Q: How does a nanobody grip a surface where nonpolar side chains and a strand's backbone lie among charged helical residues? That is the problem posed by this site on an SDR family oxidoreductase from Streptomyces.

The target sequence: MSEQRVVLVTGGGTGIGAATARVLRTAGHQVVISGRRPEPLRRVAEETGALAHPSDVADPEAVRELVEATATAYGRLDGVVLNAGIGRGGAVGDTTAEDWEELIRTNLTGPFLLLRAAGGQQMRQR

The starting nanobody: QVQLQQSGGGLVQAGGSLRLSCAASGRTFSNYLYGWFRQAPGKEREFVGGINLVWRTTTYADSVRGRFTISRDDAKATVYLQMNSLKPEDTAVYYCATTALVPVIYEPSFFNIWGQGTQVTVSS

Co-folded model of the target and the binder:
């Protein structure tokens, strides 16, 4: 595959993230998967050969480590699939402050940190 | 960022034992996977063994299985390589390394933090 790409998939241990990792690996791309829970990541990694990063992507240090380790392993980072997220239905009054903070960290802070780090890495690749 | 400080190398006669230490200091770099590698003169760096703290597994290269043991002291943030029944072909510079990525196989290119290396020399 002369056009191999390196793609990071957040939330890559289950659901759509895991399916995305499988499709990308089958297409011959290199894949790094991330997520908070180690065991779902293990299963996808063993199945596909994707590299796993069991971490909270809302943690700035974890994001730096993920991007740096990816660049070391593969020399490039071509794309990020921002799949990680959590949802909580129901009325606003039923959402605790802790629930709200977690939603913001996972759904907004994490994606921002990843886009910032990945953008910096892609600039260095040029 | 994590820094790795190695110690414990030296000269030993064949059949002897050494214990290498790899102390992690500074900001914790996930501490998910630690590997030991070695490089003999004129050869490529090769995997010796590794410990995966996420999936709680220990893996050894065939050439050292049964003779080398990896352990960890969490209080000291230190990983050890106990080398027993040493042979002259074990002579090499030994490196510990860590990474935030958890691969199925241990390739040196997957590790981005390396210790400084320690010489192990086994005389016949």
């Amino acid at each position: 595959m002369s056009e191999q790409r390196v793609v990071l998939v957040t939330g890559g241990g289950t659901g759509i993230g895991a399916a995305t990792a499988r499709v990308l690996r089958t297409a011959g791309h290199q894949v790094v998967i991330s997520g908070r829970r180690p065991e779902p990541l293990r299963r996808v990694a063993e199945e596909t050969g994707a590299l796993a990063h069991p971490s909270d992507v809302a943690d700035p240090e974890a994001v730096r480590e993920l991007v740096e380790a990816t660049a070391t392993a593969y020399g490039r980072l071509d794309g990020v699939v921002l799949n990680a997220g959590i949802g909580r239905g129901g009325a606003v009054g039923d959402t605790t402050a802790e629930d709200w903070e977690e939603l913001i960290r996972t759904n907004l802070t994490g994606p921002f940190l990843l886009l910032r780090a990945a953008g910096g890495q892609q600039m260095r690749q040029r | 960022q994590v820094q790795l400080q190695q110690s414990g190398g030296g000269l030993v006669q064949a059949g002897g034992s050494l214990r290498l230490s790899c102390a992690a200091s500074g900001r914790t770099f996930s501490n998910y996977l630690y590997g030991w590698f070695r490089q003999a003169p004129g050869k490529e760096r090769e995997f010796v063994g590794g410990i995966n703290l996420v999936w709680r597994t220990t893996t050894y290269a065939d050439s050292v299985r049964g003779r080398f043991t990896i352990s960890r002291d969490d209080a000291k943030a230190t990983v050890y390589l106990q080398m027993n029944s040493l042979k002259p072909e074990d002579t090499a510079v030994y490196y510990c390394a860590t990474t935030a990525l958890v691969p199925v196989i241990y390739e040196p290119s997957f590790f981005n933090i390396w210790g400084q290396g320690t010489q192990v020399t086994v005389s016949s």

A: It has to cover nonpolar surface without leaving buried polar groups unpaired. All structures and binding effects here come from computation, not measurement. Numbering runs sequentially along each chain, not by an antibody scheme.

Q: What happens in the first trial, with Y32F in CDR1 and L101R in CDR3?

A: Predicted binding is far weaker. Originally, binder Tyr32 rests on target Pro54, and binder Leu101 on target Leu51, His53 and Ala69. The variant cannot be placed reliably. Arginine's charge may suit that largely nonpolar patch poorly, but neither replacement is isolated.

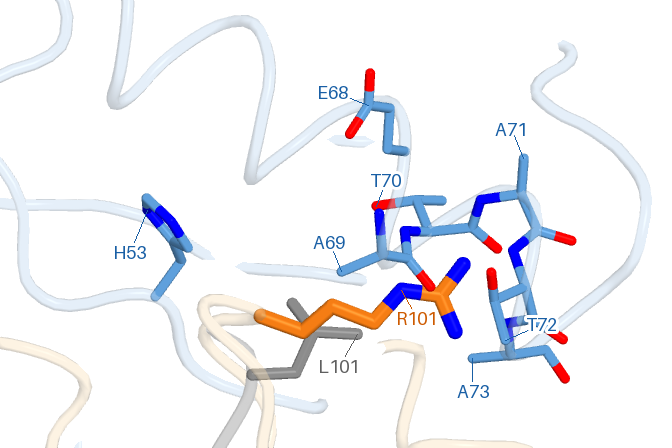
L101R overlaid on the earlier pose, with the old side chain gray, the new orange, and target residues including His53 and Ala69 blue. Throughout, dashed lines are the polar contacts of just the one model drawn; some don't hold up in repeat predictions, and the text doesn't count them.

Q: And F110Y, in CDR3?

A: It outperforms the start in silico and becomes the incumbent. Binder Phe110 lies against target Leu51 and Ala73, whereas the more polar tyrosine has no persistent contact. Binder Leu101 gains target Val32, while binder Val102 and Asn112 lose target Pro54 and Ala69, respectively. These shifts don't readily explain the gain.

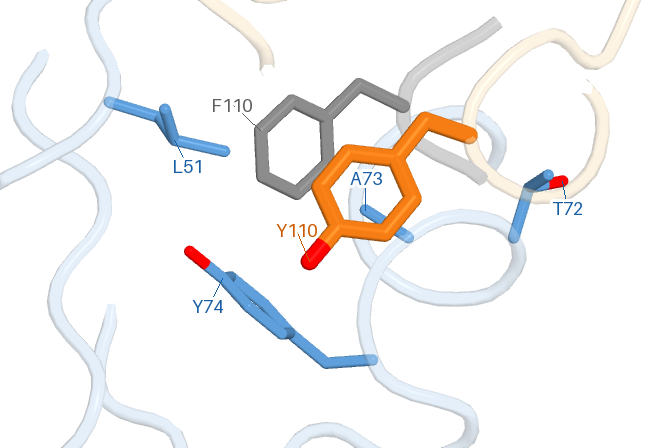
F110Y with target Leu51, Thr72, Ala73 and Tyr74.

Q: What does N52D do in CDR2?

A: The predicted effect is neutral, so the incumbent stays. Neither amide nor acid steadily touches the target. Binder Ala100 gains a backbone hydrogen bond to target His53, and binder Tyr110 meets target Ala73, without net benefit.

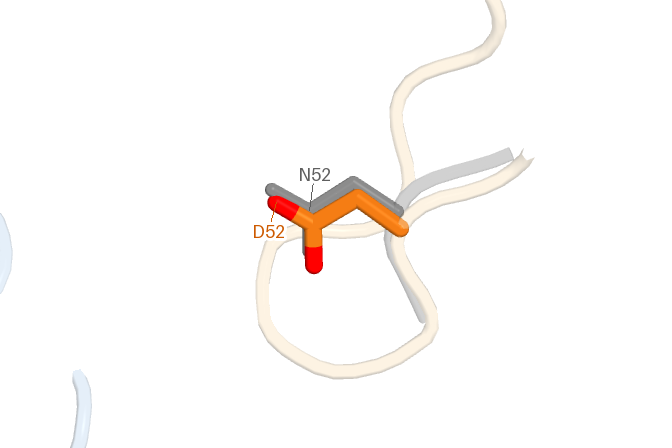
N52D, with no target residue near enough to draw.

Q: How about V54F with W55E, in the same loop?

A: The pair is computed to be unfavorable. Binder Val54 touches target Pro38 and Pro54; phenylalanine adds target Leu41, Arg42 and Ala52. But binder Trp55 covers target Pro38, Arg42 and Ala52 and hydrogen-bonds to Pro38's backbone, whereas glutamate only grazes Arg42. Binder Arg27 also loses its salt bridge to target Glu61. Losing the indole may outweigh the phenylalanine's added reach.

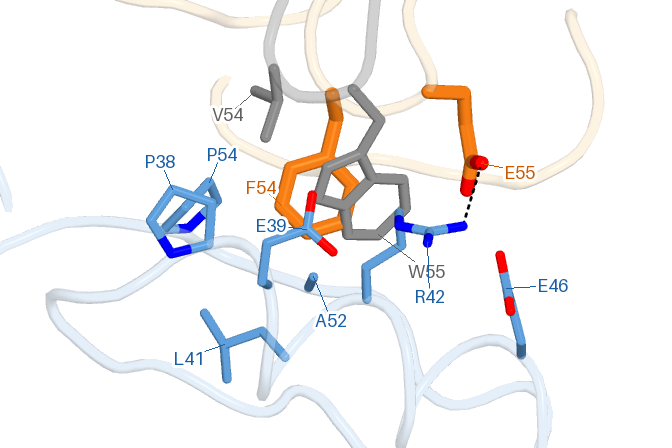
V54F and W55E with target residues including Pro38, Arg42, Ala52 and Pro54.

Q: What comes of V102L with N112D in CDR3?

A: The predicted effect is strongly negative. In the incumbent, binder Val102 nestles against target Ala52, their backbones hydrogen-bonded, and binder Asn112 touches target Thr72. No dependable arrangement emerges for the variant, and this trial cannot separate the replacements.

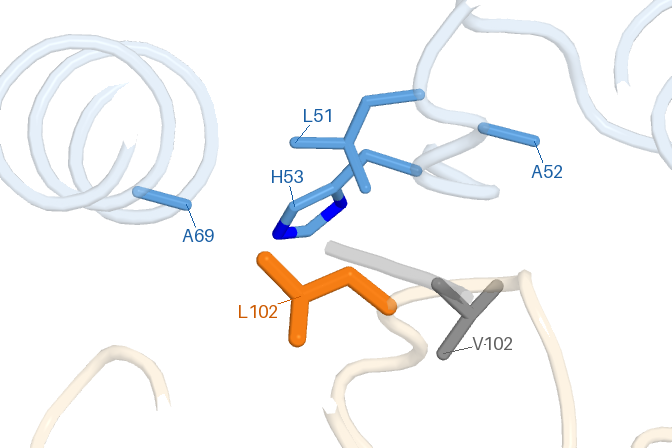
V102L with target Leu51, Ala52, His53 and Ala69.

Q: And W55D alone?

A: Predicted binding is much weaker, and the variant's placement is uncertain. Aspartate has neither the indole's hydrogen-bond donor nor its broad face for target Pro38, Arg42 and Ala52. Offering that arginine an opposite charge apparently cannot compensate.

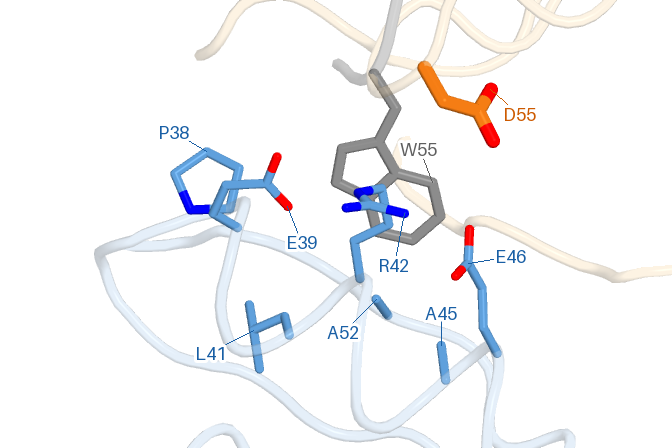
W55D with target residues including Pro38, Arg42 and Ala52.

Q: How does A100S fare in CDR3?

A: It underperforms badly in silico. Binder Ala100 only brushes target Ala52, His53, Glu65 and Ala69, and the serine variant has no trustworthy pose. A hydroxyl might be costly to bury there, but such light contacts don't explain so large a loss.

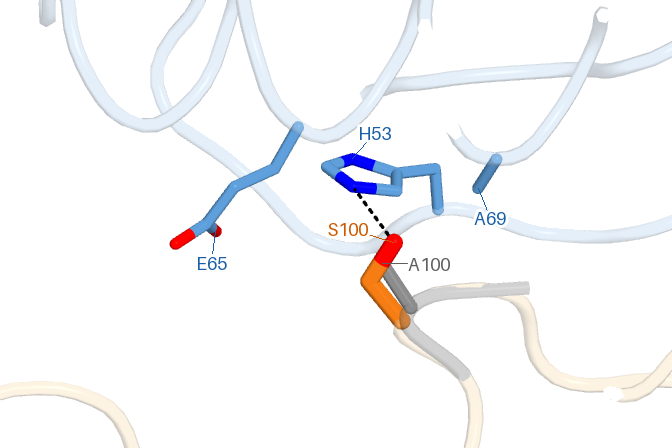
A100S with target His53, Glu65 and Ala69.

Q: What if L101R comes with N112L?

A: That is computed to be highly unfavorable. The incumbent's Leu101 contacts target Val32, Leu51 and Ala69, and its Asn112 meets target Thr72; the new contacts cannot be assigned reliably. Both trials containing L101R fare poorly, casting suspicion on the arginine without isolating it.

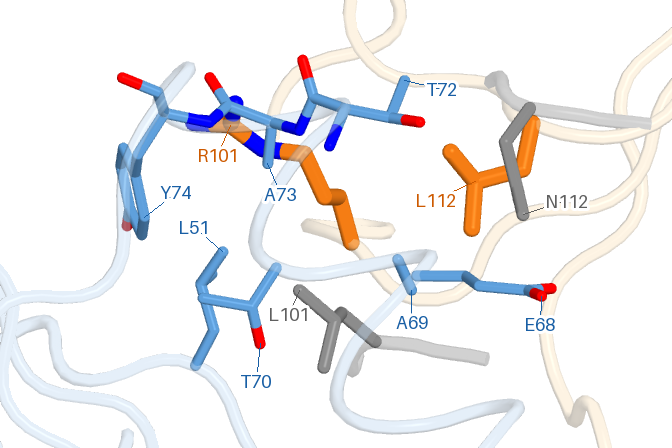
L101R and N112L overlaid on the earlier pose, with target residues including Leu51, Ala69 and Thr72.

Q: And N112K by itself?

A: Predicted binding is weaker. Lysine contacts target Ala73 where asparagine meets target Thr72. Meanwhile, binder Tyr32 trades its hydrogen bond to target Glu65 for contact with target Pro54. The longer, charged side chain may nudge the interface out of position.

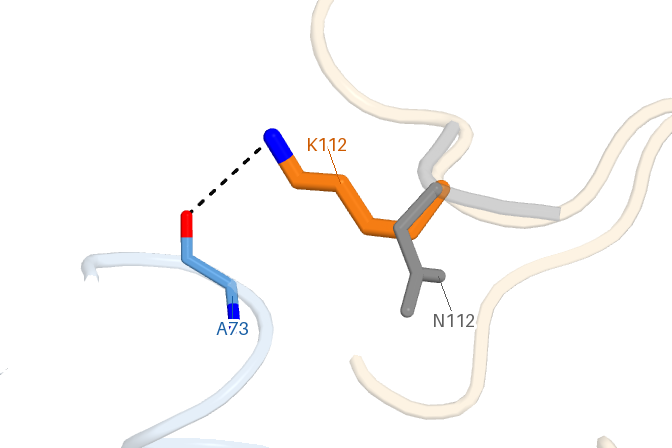
N112K with target Ala73, the old binder overlaid on the new pose.

Q: What about Y32R with the reversal Y110F?

A: Predicted binding is about unchanged, so both tyrosines stay. Binder Arg32 forms a salt bridge to target Glu65 in place of tyrosine's hydrogen bond and packing, and binder Phe110 touches target Ala73 where tyrosine has no steady partner. The replacements could be offsetting each other.

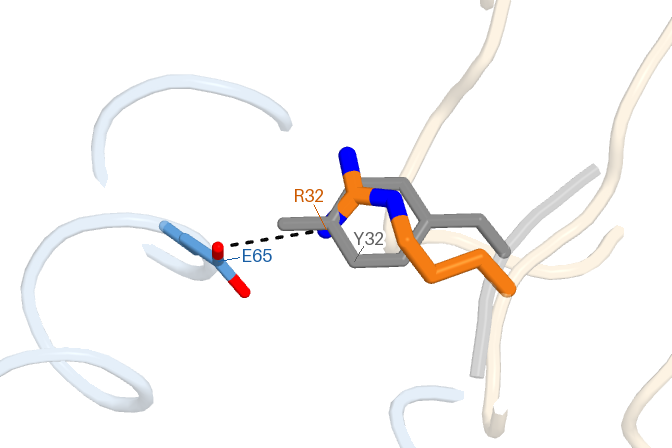
Y32R with target Glu65.

Q: How does V102L do alongside N112G?

A: The predicted effect is positive, making this the incumbent. Binder Leu102 keeps the backbone hydrogen bond and packing with target Ala52 and also reaches target Pro54, which binder Val54 releases. Binder Gly112 only skims target Thr72, against which asparagine rests. Leucine's nonpolar reach, glycine's small size, or both may help. The contrast with the earlier V102L pairing points to aspartate as the problem there.

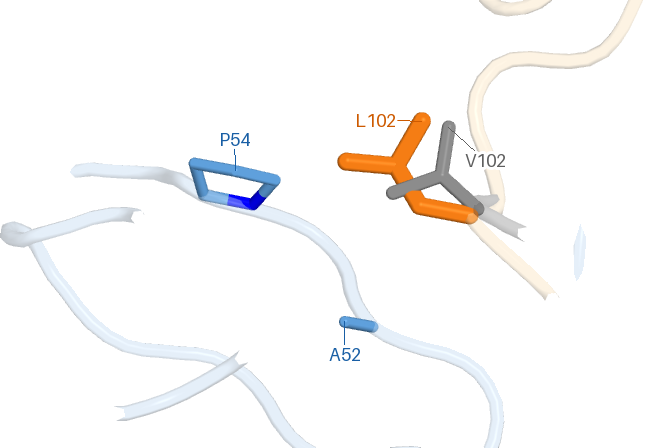
V102L with target Ala52 and Pro54.

Q: What does T57D bring to CDR2?

A: It ties with the incumbent in silico and is not kept. Threonine scarcely reaches target Arg42; aspartate forms a salt bridge with it, and binder Trp55 adds a backbone hydrogen bond to it. The cost of stripping water from the charges may cancel their attraction.

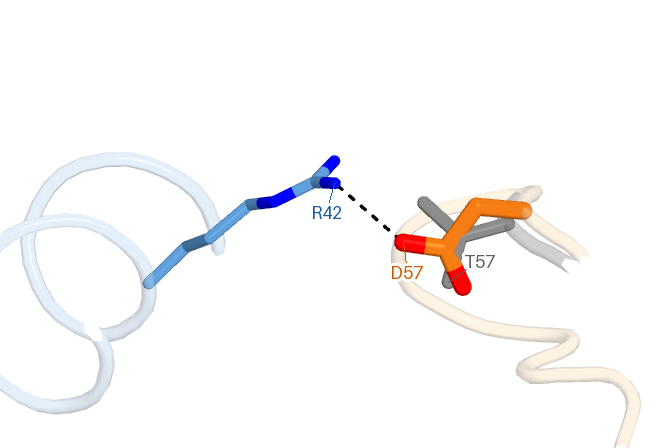
T57D with target Arg42.

Q: And L101H?

A: Predicted binding is far weaker. Binder Leu101 fits against target Val32, Leu51, His53 and Ala69, while the histidine variant finds no convincing placement. This single replacement suggests that the patch prefers an aliphatic side chain to a polar ring, consistent with the arginine trials.

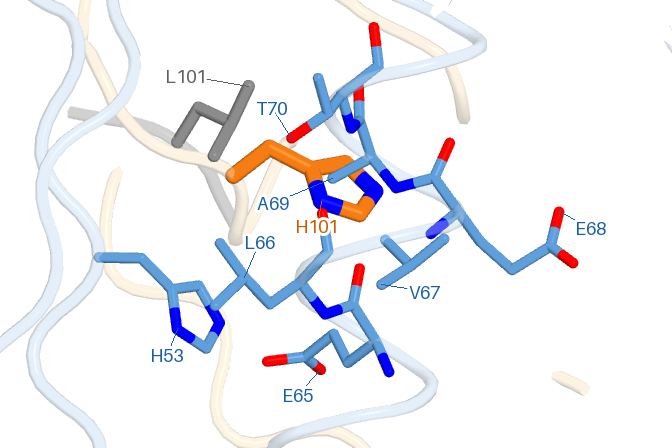
L101H overlaid on the earlier pose, with target residues including His53, Glu65 and Ala69.

Q: What happens with L33T in CDR1?

A: It is computed to be favorable and joins the incumbent. Neither leucine nor the smaller, more polar threonine holds a target contact, and binder Leu101 loses target Val32. The contacts don't explain the gain; an effect on loop shape is possible.

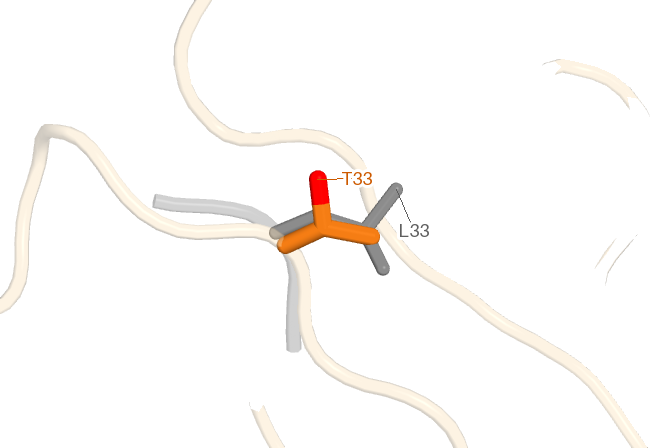
L33T, with no target residue near enough to draw.

Q: And V104I in CDR3?

A: The predicted effect is negligible, so valine stays. Both side chains lie against target Ala45 and Glu46, and the extra carbon finds no new partner.

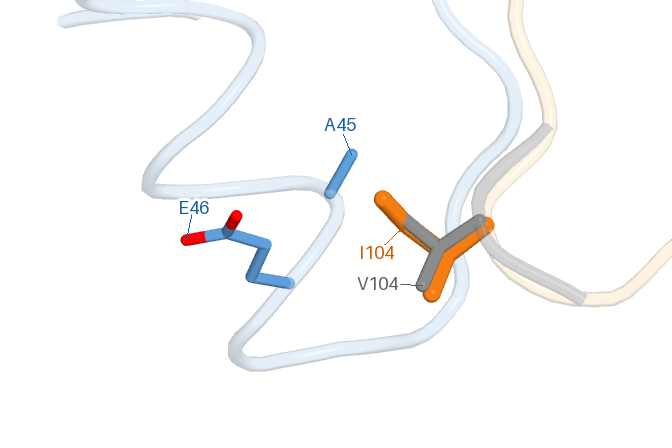
V104I with target Ala45 and Glu46.

Q: Which design comes out best overall?

A: The one carrying L33T, V102L, F110Y and N112G. Its predicted binding is far stronger than the start's, and its interface is modelled with confidence.

Its sequence: QVQLQQSGGGLVQAGGSLRLSCAASGRTFSNYTYGWFRQAPGKEREFVGGINLVWRTTTYADSVRGRFTISRDDAKATVYLQMNSLKPEDTAVYYCATTALLPVIYEPSYFGIWGQGTQVTVSS

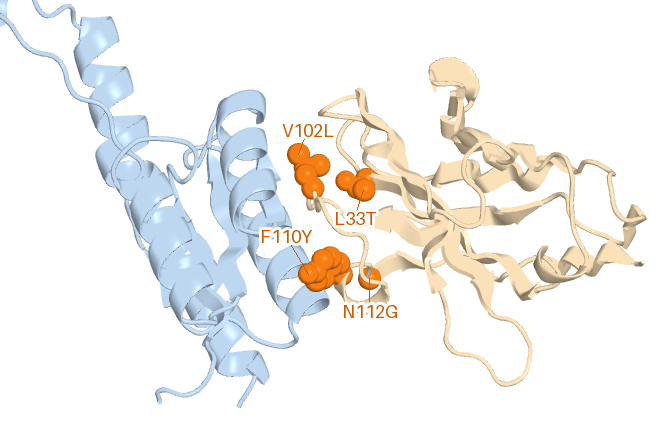
The final complex, with the target pale blue, the binder pale orange, and side chains that differ from the start as orange spheres.

Q: So what does this target want from a binder?

A: The predictions favor nonpolar packing around a backbone hydrogen bond. Binder Leu101 covers target Leu51, His53 and Ala69, while binder Leu102 pairs with target Ala52's backbone and reaches target Pro54. Binder Trp55 supplies a broad ring over target Pro38, Arg42, Ala45 and Ala52, plus a hydrogen bond to Pro38's backbone.

Around that core, binder Tyr32 offers target Glu65 a hydrogen bond, and binder Tyr110 ends up against target Leu51 and Tyr74. Elsewhere on the binder, the predictions favor alanine at 100, threonine at 33, and glycine at 112 together with Leu102; valine and isoleucine serve alike at 104. They argue against acids at 55, serine at 100, polar or charged residues at 101, and lysine or probably aspartate at 112. An added salt bridge to target Arg42 brings no predicted gain by itself.